The target was a phage tail assembly protein from Gammaproteobacteria.

Target sequence: MAKDKGAVKVIEPVTLDTPIKRGDTEITQVYVKKPNSGSLRGTSLTDLMGMDVVGLMKVLPRITNPSLTEVEIQNMDPADLVQLGSELVGFLLPKSALPGYQED

Starting binder sequence: EEEEEEEDADRDRDRRIIIAAIRAFQRGFAAVIIVAQSNSGDDDDEEDQDDENAAALLAMIMAGLLADLKSAVREVKRRRKERRRRRERE

Co-folded model of the target and the binder:
């Protein structure tokens, strides 16, 4: 169906440099979804915008696919954590402020 | 052995780069918060246009800080890939 253009929005996963192990399997790619007000419950936007780890540990399990646990987030590689957090912060900014947006 | 010591030193350097990038982001963010709190604390309705312009500017500054942070992460991942290729050649 040609109607899939709106649903064909490419959401690229974050590829983890240090895969998260779950028994005999590994998580190597994590999708970060756009949060809603329920996803942000119990946190402040100020904390999340500042990349506060406690806030990230509360929100990332709600918006990652596969859903990461707080323990996994606490123990993950800092570069991967910052990459995930930067995707969350990007969702919190207006699109007109993001790189590559054209405001004609 | 030297390979293990070199790998430990590289991990320490990567960690320092990420920490420095986070601190720079947080310093810029702290400045943005200070400006935003000053605007919201003084409610002169006569300047609604100026408030909208300030919010847009602050959002652009945040986007730039975020872009710098993402660039630092990308650089660390590039360096890790280069180290993997070097080990494969040895």
């Amino acid at each position: 169906m040609a109607k899939d253009k709106g649903a064909v929005k490419v959401i690229e996963p974050v590829t983890l440099d240090t895969p998260i192990k779950r028994g005999d399997t590994e998580i190597t790619q994590v999708y970060v979804k756009k949060p809603n007000s329920g996803s942000l419950r119990g946190t402040s936007l100020t904390d999340l915008m500042g990349m506060d780890v406690v806030g990230l540990m509360k929100v990332l399990p709600r918006i990652t696919n596969p859903s990461l646990t707080e323990v996994e987030i606490q123990n993950m590689d800092p570069a991967d954590l910052v990459q995930l957090g930067s995707e969350l912060v990007g969702f919190l900014l207006p699109k007109s402020a993001l790189p590559g947006y054209q405001e004609d | 052995e030297e390979e293990e010591e070199e790998e430990d030193a590289d991990r320490d350097r990567d960690r320092r780069i990420i920490i420095a990038a986070i601190r720079a982001f947080q310093r810029g963010f702290a400045a943005v918060i200070i400006v935003a709190q000053s605007n919201s604390g003084d409610d002169d309705d006569e300047e609604d246009q100026d408030d909208e312009n300030a919010a847009a500017l602050l959002a652009m500054i945040m986007a730039g800080l975020l872009a710098d942070l993402k660039s630092a992460v990308r650089e660390v991942k590039r360096r890790r890939k280069e180290r993997r290729r070097r080990r494969e050649r040895e």

Every structure and binding effect described here was predicted by computation, and none was measured.

The first variant, F29P in the binder's first helix, was predicted to be harmful. F29 had rested against target T46, M49 and G50, whereas proline made no lasting contact. Binder I18 also lost target P78, although binder K77 gained packing against target A79 and D80. The missing ring and proline's tendency to disrupt helices were both plausible causes. The starting design remained the parent sequence, the basis for the next substitution.

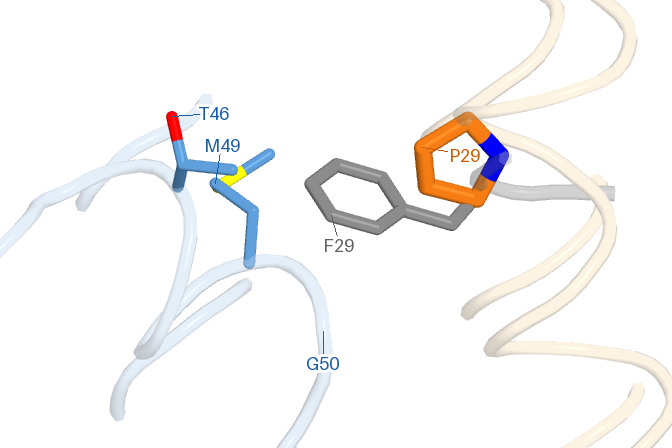
F29P beside target T46, M49 and G50, with the old side chain in gray, the new one in orange and target residues in blue. Throughout, dashed lines are the polar contacts of just the one model drawn; the description keeps to bonds found in a majority of the models.

D8A, in the first helix, was predicted to be harmless but brought no gain and was not kept. Neither side chain engaged the target.

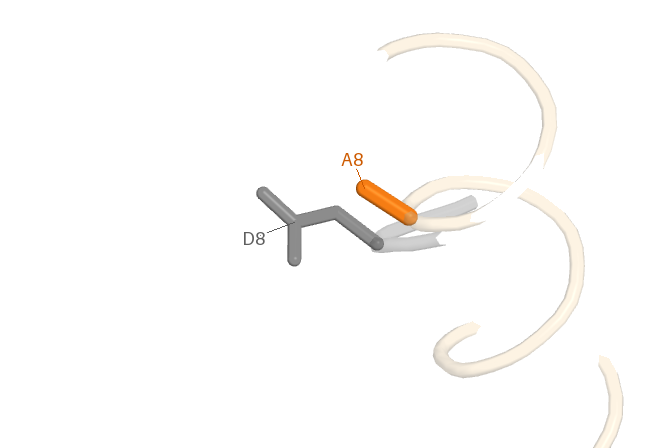
D8A, with no target residue near enough to draw.

I22L, in the same helix, was predicted to stabilize the complex. Isoleucine had touched target V82, while leucine reached target M51. Binder I18 picked up V82, and binder L69 let go of M51. Leucine branches farther from the backbone and suits helices well, which may have improved the fit against this hydrophobic patch. I22L entered the parent sequence.

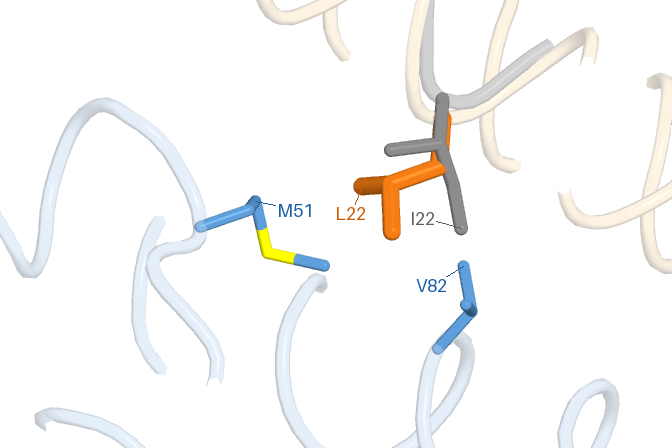
I22L with target M51 and V82.

Together, F25L, Q26Y, A63I and L66Y were predicted to be very harmful and were discarded. In the parent sequence, F25 had covered target G50 and M51, and Q26 had hydrogen-bonded to their backbone. On the second helix, A63 had met target A97, and L66 had met target S86 and V89. The variant could not be placed reliably on the target, so its contacts were unknown. Lost hydrogen bonds or crowding by larger side chains were possible, but no single substitution could be blamed.

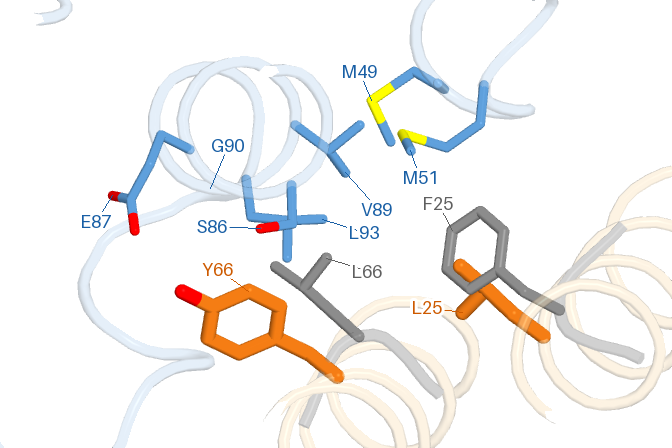
L66Y and F25L overlaid on the earlier design's pose, near target M49, M51, S86, V89 and L93.

F29L was predicted to destabilize the complex and was dropped. Leucine kept target M49 but lost T46 and G50, and binder F25 also slipped off G50. A flat ring probably covered this surface, where glycine leaves the backbone exposed, better than a branched side chain did.

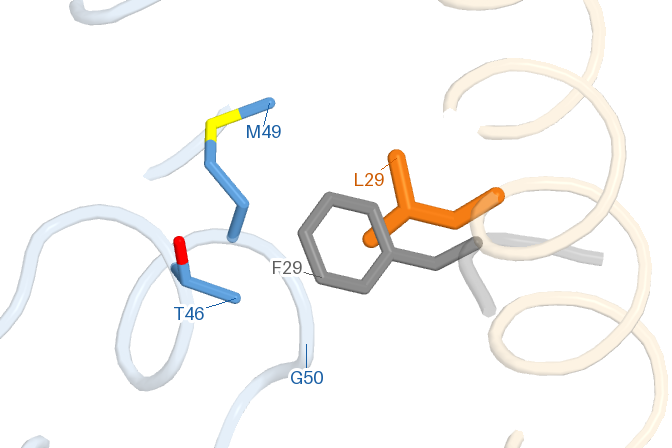
F29L with target T46, M49 and G50.

For R15H, in the first helix, the prediction was neutral. Arginine had only grazed target P78, and histidine settled against it, but the closer contact brought no evident benefit. The parent sequence kept R15.

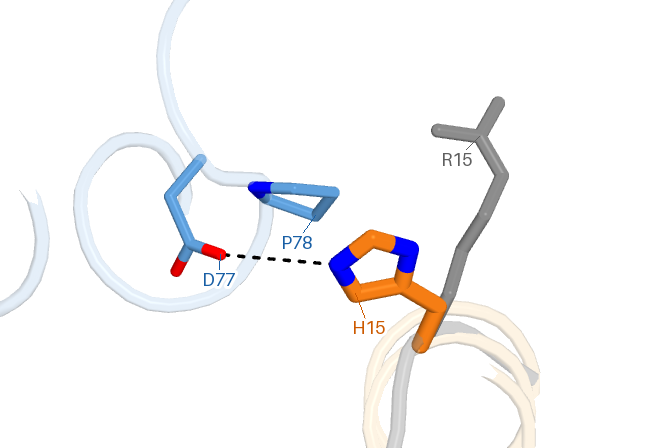
R15H near target D77 and P78.

A variant combining Q26Y, F29L, M60W and R80E was predicted to destabilize the complex severely and was rejected. No dependable bound structure emerged. The substitutions removed the Q26 amide that had bonded to the target backbone and the F29 ring, and put a bulky tryptophan where M60 had brushed target A97. R80E also reversed a charge that had paired with target D17 and D77, possibly causing repulsion. F29L had been unfavorable alone, but the others' shares were unresolved.

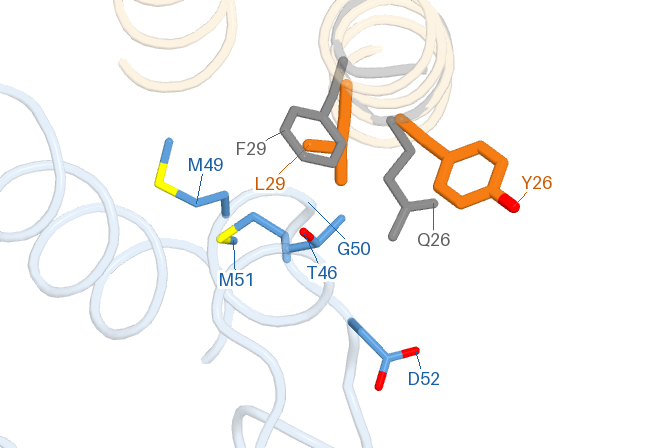
Q26Y and F29L overlaid on the earlier design's pose, with target T46, M49, G50, M51 and D52.

L22Y was predicted to be harmless, with no advantage over leucine. Tyrosine stayed against target M51 and added a hydrogen bond to its backbone, while binder L69 regained M51. The site apparently had room for a ring, though the cost of stripping water from the hydroxyl may have offset the new bond. L22 was retained.

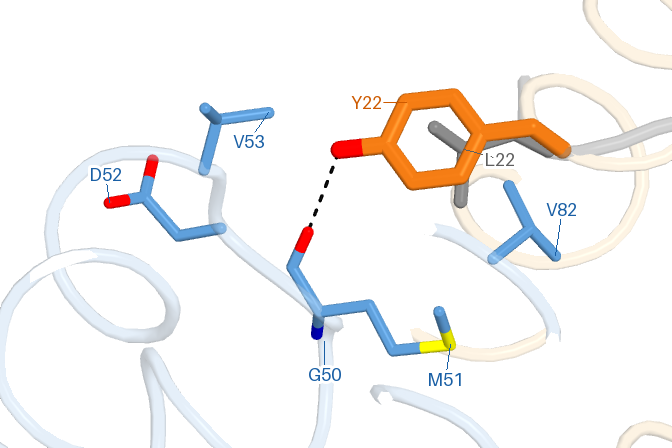
L22Y among target G50, M51, D52, V53 and V82.

The combination of A9R, R15H, F29H and K70R was predicted to be helpful and became the parent sequence. Binder position 9 stayed clear of the target, H15 lay against target P78, and H29 preserved the ring contacts with target T46, M49 and G50. On the second helix, R70 kept lysine's packing against target S86 and its salt bridge to E87, adding hydrogen bonds to the S86 side chain and backbone. Binder L69 returned to target M51. The new bonds offered a plausible explanation, but the gain could not be assigned to one substitution, and R15H alone had made no difference.

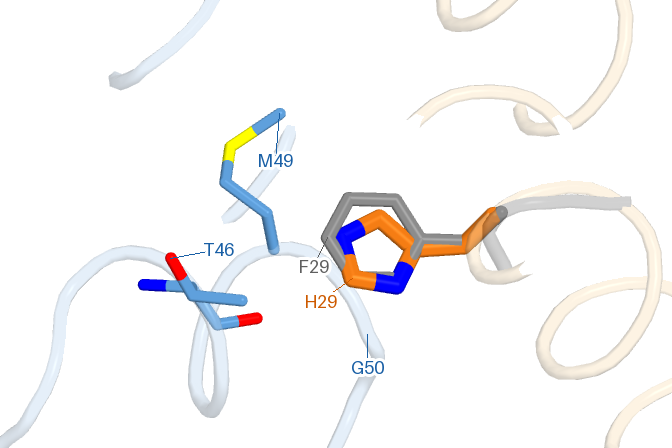
F29H with target T46, M49 and G50.

Introducing I18E, R70V, V73K and R84N was predicted to be very harmful, and none was kept. Binder I18 had contacted target P78, A79 and V82, and binder V73 had contacted target V82 and Q83, so both new charges fell at sites of largely nonpolar packing. Valine could not reproduce the polar bonds from R70 to target S86 and E87, while binder R84 had held no stable contact. These were only candidate explanations, since the variant's binding arrangement was uncertain.

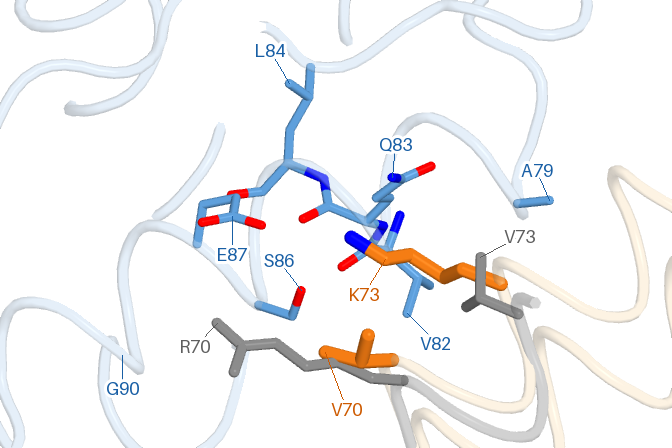
V73K and R70V overlaid on the earlier design's pose, near target V82, Q83, S86 and E87.

E47S left the predicted stability about the same and was not adopted. This binder loop position lay away from the target with either residue.

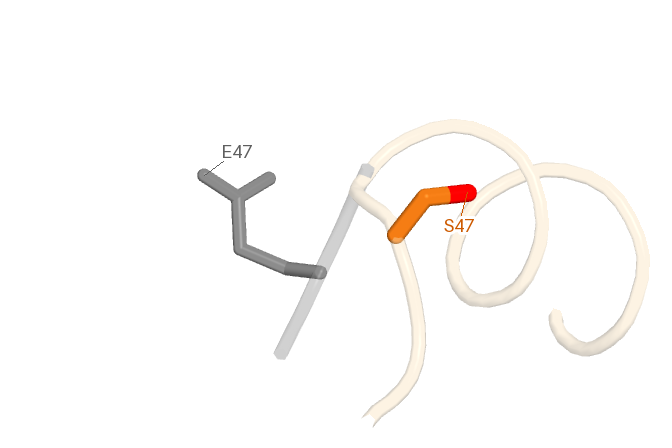
E47S, with the old binder overlaid on the new pose and no target residue close enough to show.

In the second helix, A55Q was predicted to be neither helpful nor harmful. Glutamine, like alanine, found no partner on the target, and A55 stayed.

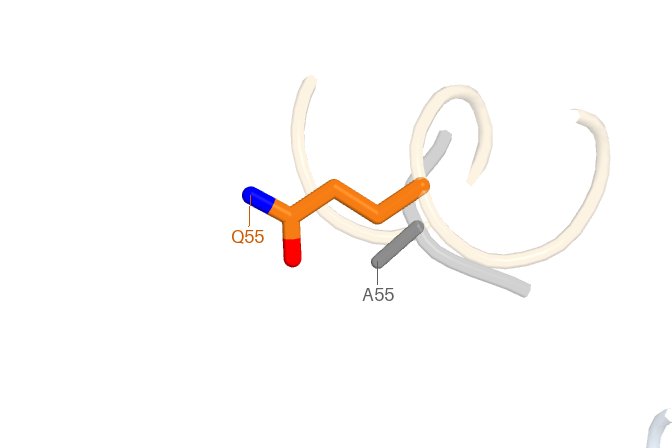
A55Q, with no target residue within drawing range.

V76A, farther along that helix, was predicted to be harmful and was set aside. Valine had made only glancing contact with target A79, and alanine made none that persisted. So small a contact change did not readily explain the result.

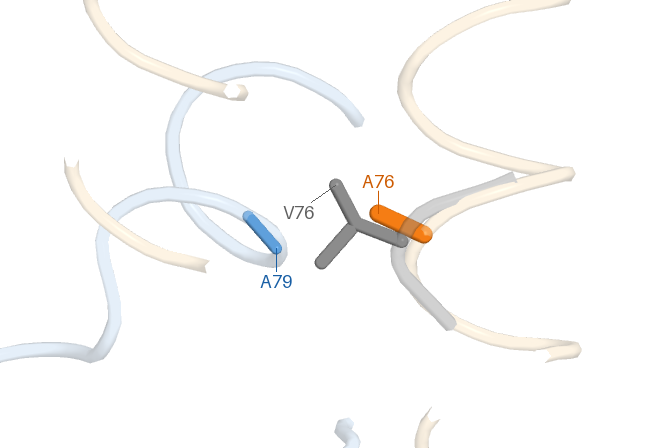
V76A beside target A79.

With R80Y, the prediction was a more stable complex. On the second helix, R80 had formed salt bridges with target D17 and D77. Tyrosine instead leaned against D17, while binder R11, from the first helix, packed against D17 and took over both salt bridges. The acidic patch thus kept a positive partner and gained an aromatic neighbor. This may have outweighed two losses: binder L69's contact with target M51, and binder R70's hydrogen bond to the target S86 side chain. R80Y joined the parent sequence.

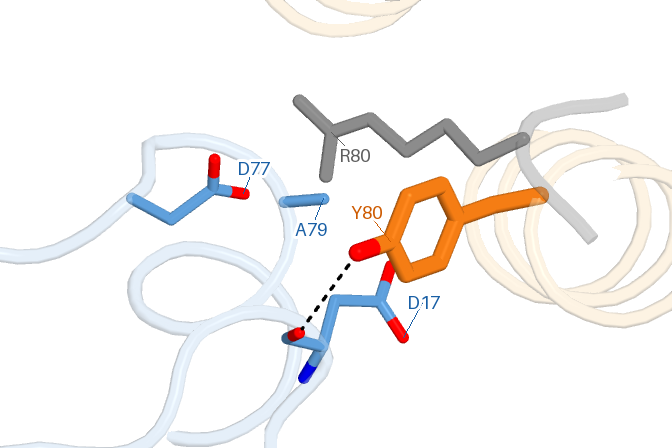
R80Y with target D17, D77 and A79.

The reversion H15R was predicted to destabilize the complex, so H15 stayed. In this parent sequence, histidine had touched target D77 and P78 and hydrogen-bonded to D77, whereas arginine kept only P78. Binder R11 lost its packing against target D17, and binder K77 lost its salt bridge to that residue. Because the opposite exchange had been neutral earlier, histidine's value appeared to depend on its surroundings, perhaps on R11 now occupying the nearby acidic patch.

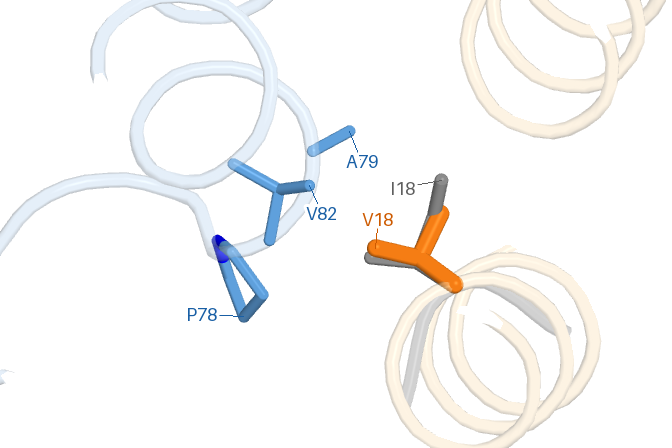
I18V with target P78, A79 and V82.



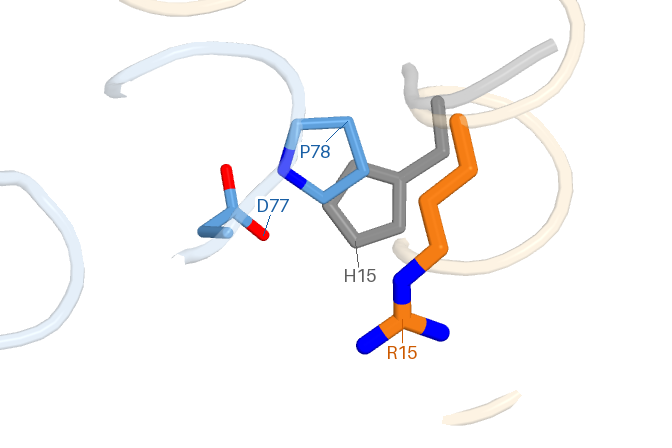
H15R near target D77 and P78.

I18V, tried on the same parent sequence just before that reversion, was predicted to be harmless but was not adopted. The shorter side chain gave up target P78 while keeping A79 and V82, which apparently sufficed.

Shortening the same first-helix residue with I18A was predicted to be harmful. Alanine held only target A79, losing both P78 and V82. Binder L22 moved onto target V82 and binder L69 onto target M51, without making up the difference. Alongside the valine result, this suggested that position 18 needed enough hydrophobic bulk to reach V82. I18 was retained.

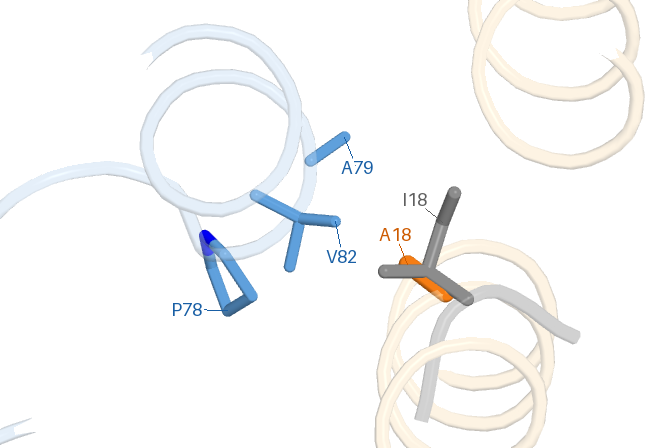
I18A with target P78, A79 and V82.

D8A, repeated on the current parent sequence, was again predicted to be harmless without helping, and was not kept. The position still had no lasting contact with the target.

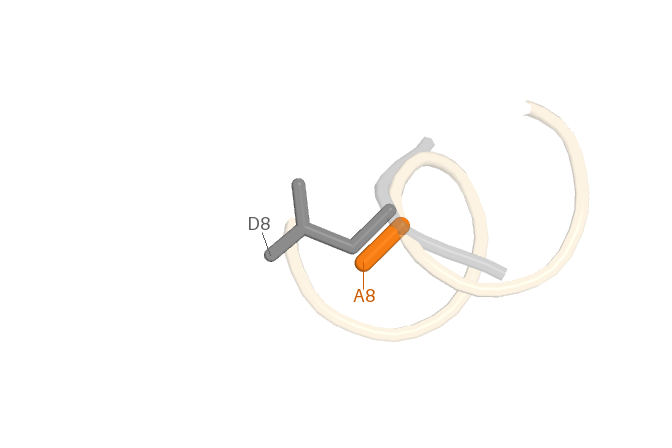
D8A, with no target residue close enough to appear.

The best design carried A9R, R15H, I22L, F29H, K70R and R80Y. It was predicted to form a far more stable complex than the starting binder, with a confidently modelled interface.

Final binder sequence: EEEEEEEDRDRDRDHRIIIAALRAFQRGHAAVIIVAQSNSGDDDDEEDQDDENAAALLAMIMAGLLADLRSAVREVKRRYKERRRRRERE

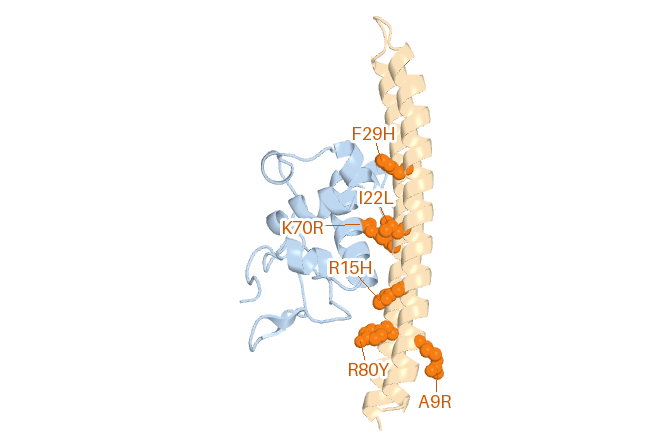
The whole final complex, with the target in pale blue, the binder in pale orange and side chains that differ from the start as orange spheres.

For this target, the predictions favored two helices presenting a hydrophobic center with polar bonds around it. On the first helix, position 18 suited isoleucine or valine against target A79 and V82, and position 22 suited leucine or tyrosine against target M51. Binder F25 and Q26 supplied packing and backbone hydrogen bonds at target G50 and M51. Position 29 did best with a flat ring, phenylalanine or histidine, over target T46, M49 and G50. On the second helix, nonpolar A63, L66, L69 and V73 lined the interface, though none was varied alone, and valine was preferred to alanine at 76.

The favored design also met the target's acidic residues with positive side chains: binder R70 at target E87, binder K77 at target D17 and D80, and binder R11 at target D17 and D77, flanked by binder H15 and Y80. The predictions argued against proline or leucine at binder position 29, alanine at 18, and arginine at 15 in the final setting. They strongly disfavored the combinations that put charges at 18 and 73 or included tyrosine at 26, while single substitutions away from the interface, at 8, 47 and 55, offered no gain.